# A minibinder against an Opitutaceae thioesterase

The target is a thioesterase from an unclassified member of the Opitutaceae, possibly one domain of a longer protein.

Target sequence: MDVNRHANNIVYLRWVQDAAISHWRAAVDRATADAIAWVVARHEIDYKKPAFAGDVLVVRTWVEAMSAVTSERHCAIFRESDGQLLAQVRTVWCAVNPATGRPRRLPAGLDGTFVKVTSG

The site combines a helix bearing Arg14, Trp15, Asp18 and His23, a loop from Ala51 to Ala53, and a strand from Gly54 to Trp62. The 80-residue binder pairs its second strand with this target strand.

Starting design: MRRDVGAAGELIVRLRNLGLHFSVAWYEDEDENGRPYVAYEFEYDGRVYRVPIYYDEDAPIDEEEIDRRARRAIEEILAQ

Here is the predicted structure of the unmutated complex.
């Protein structure tokens, strides 16, 4: 195999998921984090440019919208050195009870924690 | 590397070659018990591998030592 030394597109989705879960766990208390598991219902990803060995990548993740049982999360991957956008991702996450695997309702107020709305 | 809570989160991924013939992603993470580790993640022959390397959380990360441990583990995986 020729050594082009670029990141494989499959690993981008691994990073997107890791960033999303880490952001979730950092933003909620332990009781909430333990009570909710997240399952991906859909990924949509646009690959813009490749990443190579020596690059430092910034995987930025945020929640755009929440429903009673879902979170619409966006992610952008940038190369730090030049600010180039490498990939854009939209992921629909479904909240489930980790013990049963069944969908569960999100606690009230999470949209206030994650989704910031600025209006005039 | 851990990121700000609230409206947005960030993950920093460093791409390294470790003296190997392919790129390896390096990023900080925590396990389910909150114990920190460095994840070394790569694709080889169509498969994705993820090698966690745990370190002493009371000391600065010795990246050279962790990279050596990771390279050894990766070479063992690929020799199988």
């Amino acid at each position: 195999m020729d050594v082009n030394r670029h990141a494989n597109n499959i690993v981008y989705l691994r990073w997107v998921q890791d960033a999303a879960i880490s952001h979730w766990r950092a933003a909620v208390d332990r009781a909430t984090a333990d009570a909710i598991a997240w399952v991906v219902a859909r990924h949509e990803i646009d690959y813009k440019k490749p990443a190579f060995a020596g690059d430092v990548l910034v995987v930025r993740t945020w929640v755009e919208a929440m429903s009673a049982v879902t979170s619409e999360r966006h992610c952008a991957i940038f190369r730090e050195s030049d600010g180039q956008l490498l990939a854009q991702v939209r992921t629909v996450w479904c909240a489930v009870n980790p013990a049963t695997g069944r969908p569960r309702r999100l606690p009230a107020g999470l949209d206030g924690t994650f989704v910031k709305v600025t209006s005039g | 590397m851990r990121r700000d809570v609230g409206a947005a989160g960030e993950l920093i991924v460093r791409l390294r070659n470790l003296g190997l013939h392919f790129s390896v992603a390096w990023y900080e993470d925590e396990d389910e018990n909150g114990r920190p580790y460095v994840a070394y993640e790569f694709e080889y022959d169509g498969r994705v591998y993820r090698v966690p390397i745990y370190y002493d959380e009371d000391a600065p990360i010795d990246e050279e030592e962790i990279d050596r441990r990771a390279r050894r583990a990766i070479e063992e995986i690929l020799a199988q």

All structures and changes in binding described here come from computation, not measurement. Each mutant is compared with the parent sequence, the best design up to that point. Swapped residues belong to the binder, and their contact partners to the target.

## The binder's sheet and flanking loops

The first mutant has phenylalanine in place of both Leu11, which rests on Trp15 and Ala19, and Tyr27, which hydrogen-bonds to Asp18. It is inferior by the score. The binder docks differently: Phe11 pairs its backbone with Thr61 instead of Val59, and Phe27 has no lasting contact. The bulkier ring may not fit the original strand register.

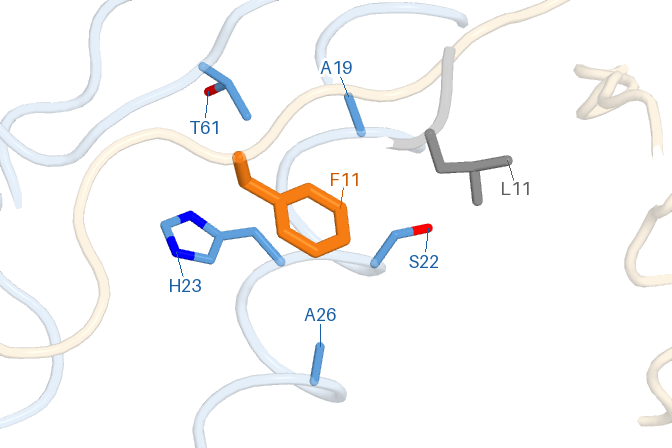
Phenylalanine in place of Leu11 near Ser22, His23 and Thr61, with the old binder overlaid on the new pose (old side chain gray, new orange, target blue). Only one of the repeated predictions is pictured each time, with dashes for its possible hydrogen bonds; a bond that most other predictions lack is treated as absent in the text.

Next come alanine in place of Gly6, whose backbone bonds to His23, and tyrosine in place of Ala25, which touches Trp15. The pair is predicted to impair binding. The His23 bond passes to binder Ala7. Tyr25 reaches Val11 and Trp15, but binder Leu15 loses Trp15, suggesting crowding.

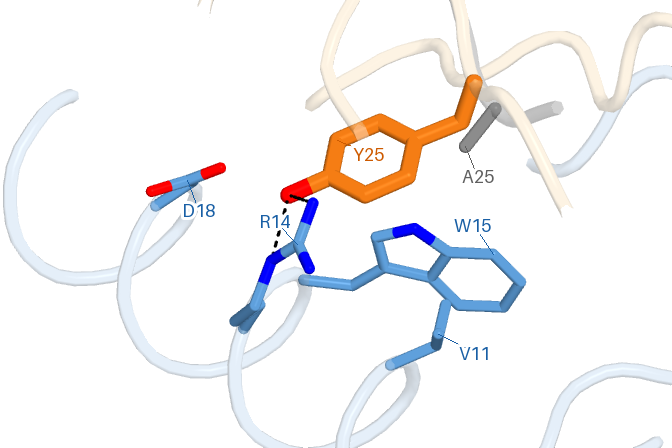
Tyrosine in place of Ala25, with Val11 and Trp15.

Leucine is then tried in place of both Asp4, which has no stable partner, and Ser23, which bonds to the Arg5 backbone. This mutant outperforms the start in silico and becomes the parent sequence. Leu4 meets Ala26, Leu23 lies against Arg5, His6, Phe52 and Ala53, and binder Arg2 gains a salt bridge to Asp18. Covering more nonpolar surface probably helps, though neither swap is tested alone.

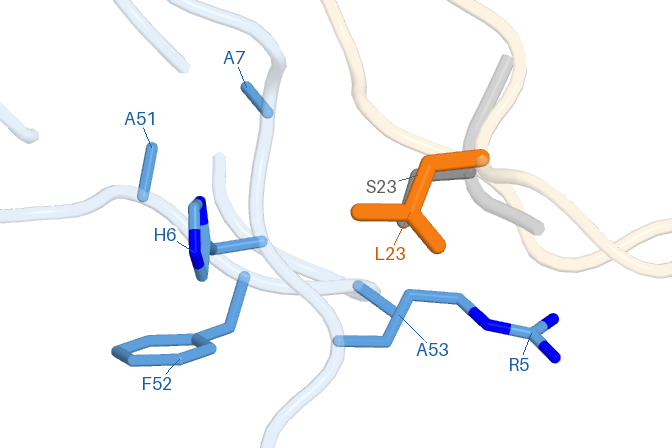
Leucine in place of Ser23, with Arg5, His6, Phe52 and Ala53.

Proline in place of Gly9, the backbone partner of Thr61, accompanies glutamate in place of Leu23, beside Phe52. Together they are predicted to destabilize the complex. The Thr61 bond disappears, plausibly because proline has no amide hydrogen, and charged Glu23 keeps only Ala53.

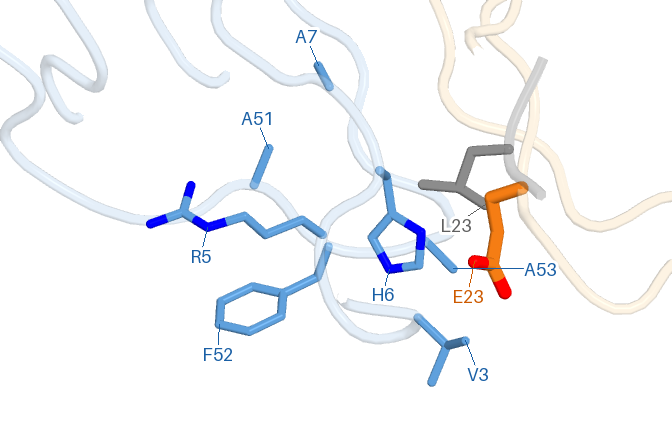
Glutamate in place of Leu23, near Phe52 and Ala53.

Another mutant carries leucine in place of Val5, which lacks a regular contact, and valine in place of Glu10, which lies on Val58 and forms a salt bridge with Arg60. It underperforms in silico. Leu5 finds no partner, and short, neutral Val10 only grazes the strand, so the lost charge pair is a likely cause.

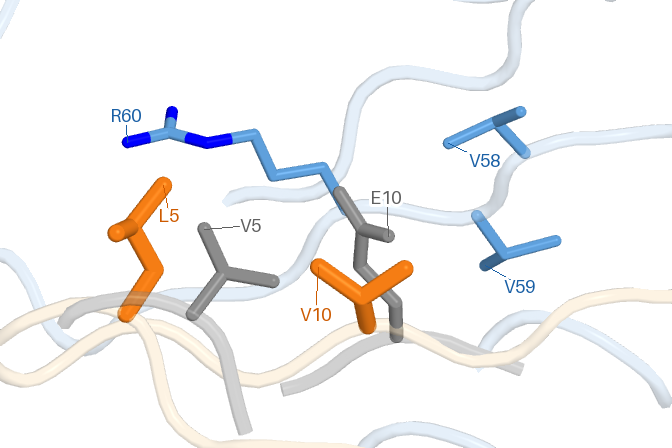
Valine in place of Glu10 and leucine in place of Val5, with Val58, Val59 and Arg60.

## Around Trp15 and along the paired strand

Alanine in place of Val13 and phenylalanine in place of Ala25 alter two residues touching Trp15. The result is far inferior by the score, with no reliable docking arrangement. One swap may leave a cavity beside the indole ring while the other crowds it.

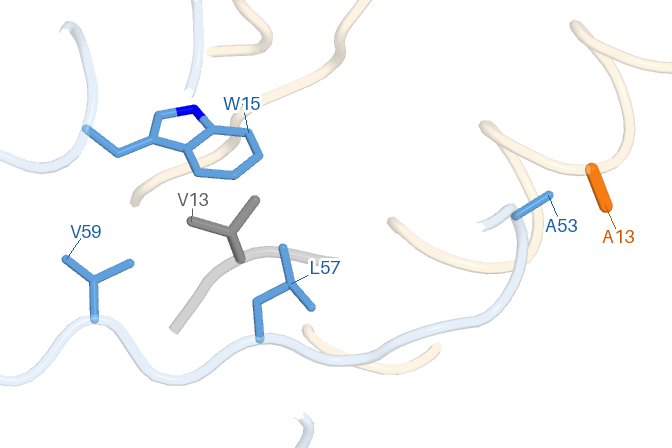
Alanine in place of Val13, overlaid on the parent's pose near Trp15 and Leu57.

Serine in place of Leu4, the contact for Ala26, is combined with leucine in place of Ala8, next to Arg60. Predicted binding is severely impaired. Ser4 loses Ala26, and although Leu8 reaches Trp62, binder Arg2 leaves Asp18 and Ser22. The binder's first strand may have lost its anchor.

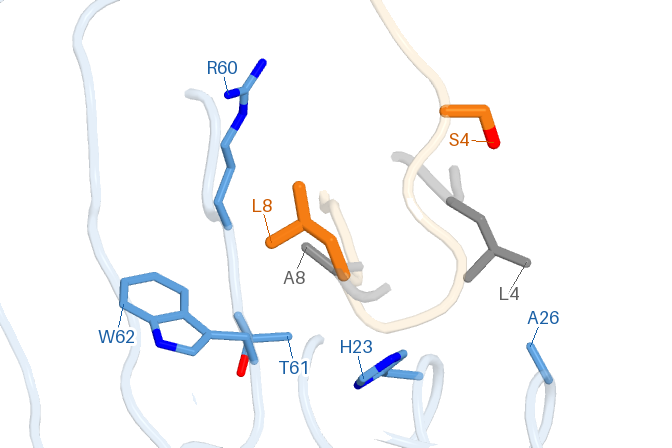
Leucine in place of Ala8 and serine in place of Leu4, with Ala26, Arg60 and Trp62.

Binder Leu15 sits among Ala7, Trp15, Ala51, Phe52 and Leu57, while Leu23 covers Phe52 and Ala53. With isoleucine in place of Leu15 and glutamine in place of Leu23, the mutant underperforms badly in silico. Its placement is uncertain; altered branching and added polarity could each disturb this hydrophobic cluster.

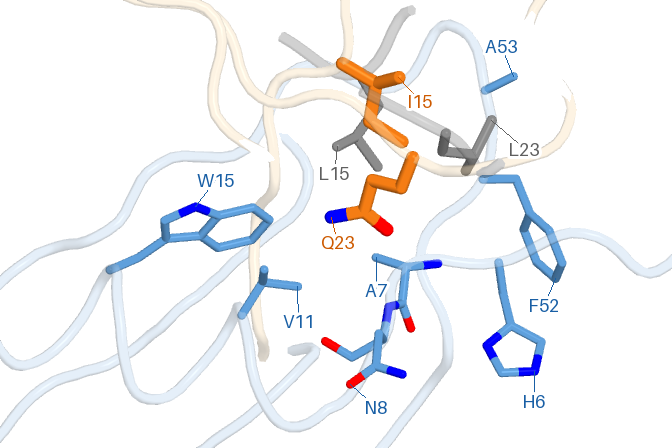
Isoleucine in place of Leu15 and glutamine in place of Leu23, overlaid on the parent's pose near Trp15 and Phe52.

Arginine in place of Leu15, in that same pocket, comes with aspartate in place of Glu41, which pairs with Arg14 and hydrogen-bonds to Trp15. The complex is predicted to be greatly destabilized, and no convincing model emerges. Burying a charge is probably costly, and aspartate may be too short to reach both partners.

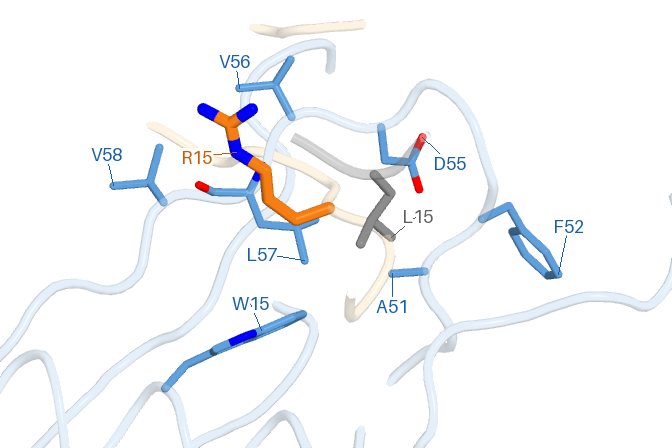
Arginine in place of Leu15, overlaid on the parent's pose near Trp15, Phe52 and Leu57.

Isoleucine in place of Leu11, now held only by its backbone bond to Val59, joins valine in place of Ile12, which touches Val58. These swaps are predicted to impair binding. Ile11 adds contact with Ala19 and Val59, but Val12, apparently too short, loses Val58, and binder Arg2 loses its salt bridge.

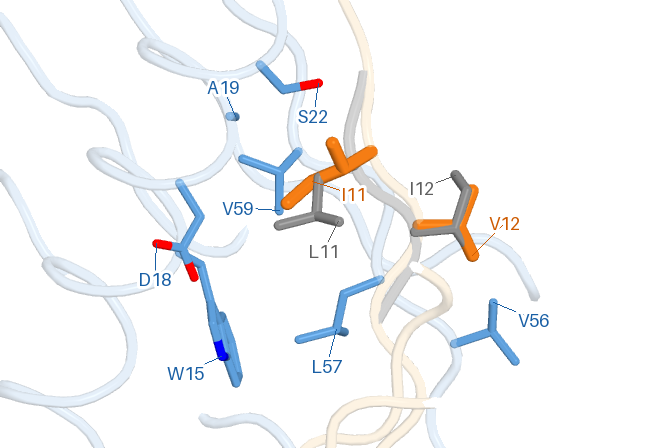
Isoleucine in place of Leu11 and valine in place of Ile12, with Ala19, Val56 and Val59.

Valine in place of Gly9, opposite Thr61, is tested with arginine in place of Glu10, the partner of Arg60. By the score, this mutant is much inferior. Val9 keeps the backbone bond and touches His23. Arg10 still lies against Val58 and Arg60, but attraction has presumably become repulsion.

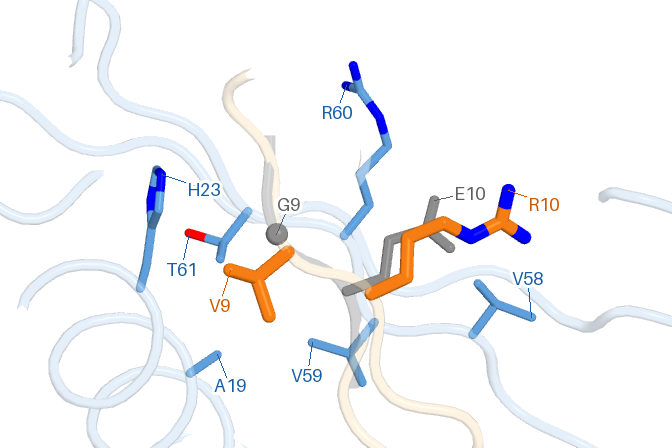
Valine in place of Gly9 and arginine in place of Glu10, with His23, Arg60 and Thr61.

## The interface margins and the helix face

One mutant has glycine in place of Ala8, beside Arg60, and serine in place of Leu20, whose backbone bonds to Arg5. It underperforms by a wide margin in silico and cannot be placed with confidence. Both swaps remove nonpolar bulk and might loosen the binder itself.

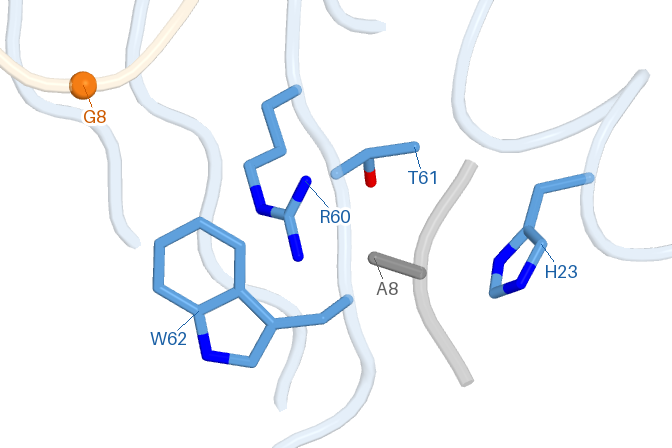
Glycine in place of Ala8, overlaid on the parent's pose near Arg60 and Trp62.

Arginine in place of Val5, which has no consistent partner, comes with tyrosine in place of Phe22, which merely brushes target Arg5. A large loss of binding is predicted. Neither residue gains a contact; binder Arg2 leaves Asp18 and Ser22, but the contacts do not explain so large an effect.

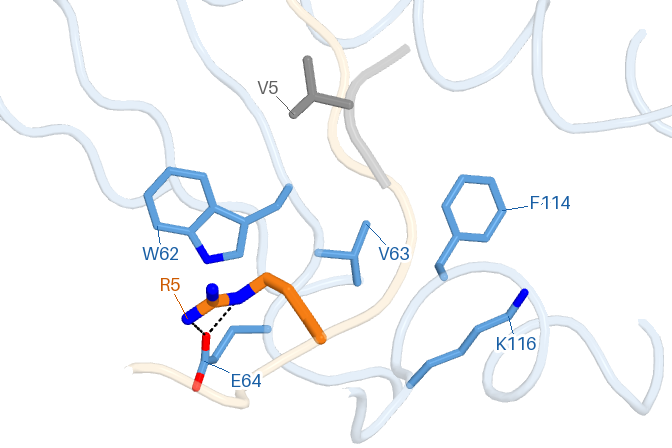
Arginine in place of Val5, with the old binder overlaid on the new pose near Trp62, Glu64 and Lys116.

Glutamate in place of Gly9 and arginine in place of Leu11 add charges where the backbone pairs with Thr61 and Val59. The mutant is inferior by the score. Both backbone bonds survive and both side chains hydrogen-bond to Ser22, yet binder Arg2 loses Ser22 and Asp18. The new bonds may simply displace existing ones.

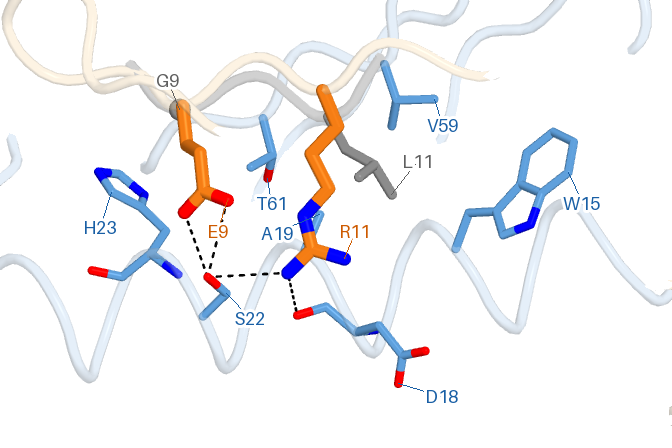
Glutamate in place of Gly9 and arginine in place of Leu11, with Asp18, Ser22 and His23.

Asparagine in place of Ala7, which contacts His23 and Lys116, is paired with isoleucine in place of Val13, against Trp15. The combination is predicted to improve binding, and both swaps enter the parent sequence. Asn7 keeps its contacts and adds Phe114, while Ile13 retains Trp15 and the backbone bond to Leu57. Either enlargement could fill spare space.

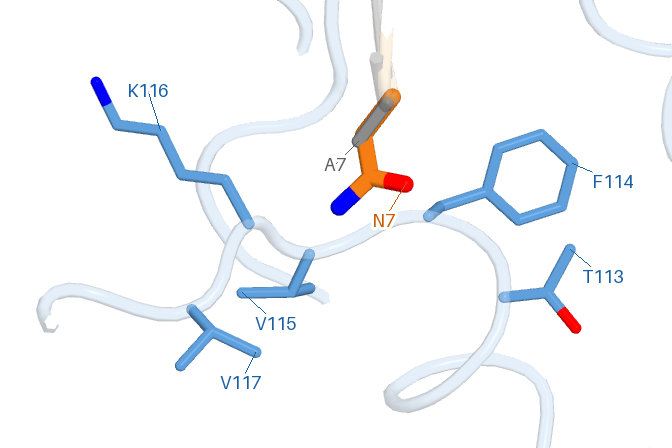
Asparagine in place of Ala7, with Phe114 and Lys116.

With asparagine in place of Glu10, the Arg60 partner, and isoleucine in place of Val48, which rests on Arg14, the complex is predicted to be strongly destabilized. Ile48 gains Ile10, but Asn10 scarcely reaches the strand, again suggesting that the negative charge matters.

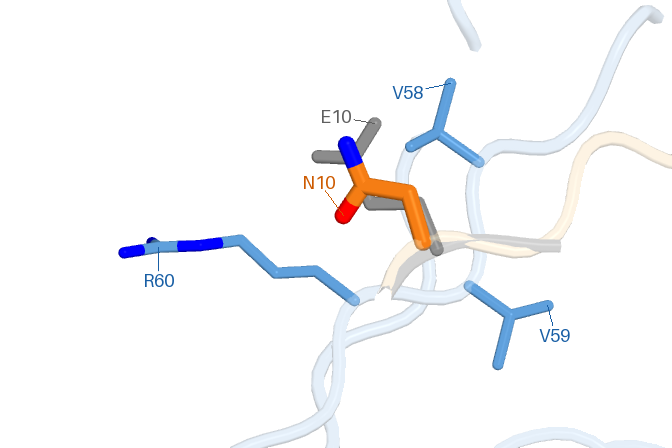
Asparagine in place of Glu10, with Val58, Val59 and Arg60.

Serine in place of Ala8, now only skimming His23 and Arg60 to Trp62, accompanies glutamine in place of Phe42, which makes no sustained target contact. The mutant is far inferior by the score and yields no trustworthy complex. Contacts offer little explanation; Phe42 may support the binder's own core.

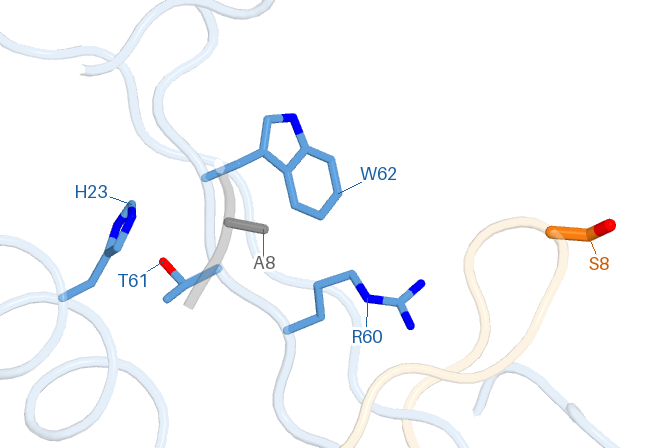
Serine in place of Ala8, overlaid on the parent's pose near His23 and Trp62.

Valine in place of Gly9 and arginine in place of Leu11 revisit the backbone partners of Thr61 and Val59. This mutant underperforms in silico. Val9 touches His23, and Arg11 forms a salt bridge with Asp18 but approaches the like-charged Arg14. Binder Leu4 loses Ala26 and Asn7 its His23 bond, perhaps pushed away by the added bulk.

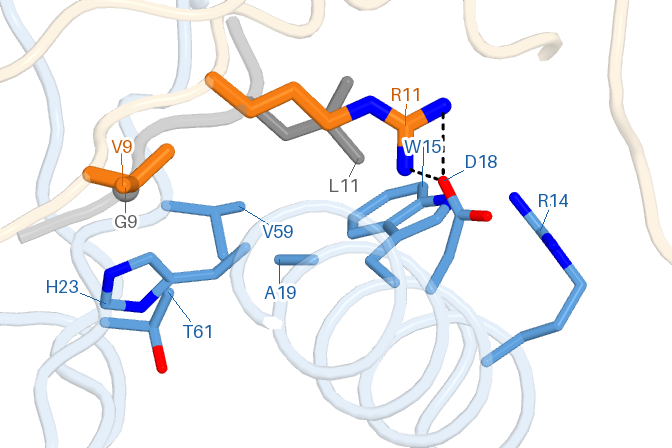
Valine in place of Gly9 and arginine in place of Leu11, with Arg14, Asp18 and His23.

## What the site asks of a binder

The best design carries Leu4, Asn7, Ile13 and Leu23. It is far superior to the start by the score, and its interface is modelled with confidence.

Final design: MRRLVGNAGELIIRLRNLGLHFLVAWYEDEDENGRPYVAYEFEYDGRVYRVPIYYDEDAPIDEEEIDRRARRAIEEILAQ

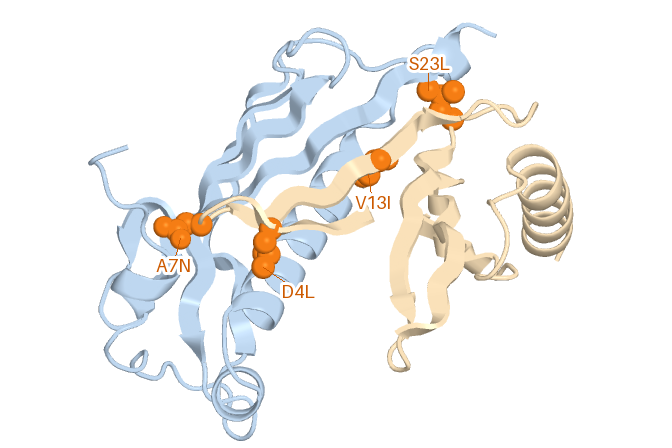
The final complex, with the target pale blue, the binder pale orange and side chains that differ from the start as orange spheres.

The predictions favor a continuous strand pairing, with binder residues 9, 11, 13 and 15 bonded to the target backbone from Thr61 to Gly54. Around it they favor fitted aliphatic side chains: Ile13 and small Ala25 on Trp15, Leu15 and Leu23 by Phe52, Ile12 on Val58, and Leu4 on Ala26. Asn7 extends the contact to Phe114. Charges are best kept complementary, with binder Glu10 facing Arg60, Glu41 facing Arg14, and Arg2 facing Asp18.

Because every swap had a companion, individual effects remain inferences. The predictions nonetheless argue against replacing Ala8, Gly9, Glu10 or Leu11 with the residues tried, against aromatic rings at position 25, and against polar side chains at 15 or 23. They favor extra contacts that leave the existing ones largely intact.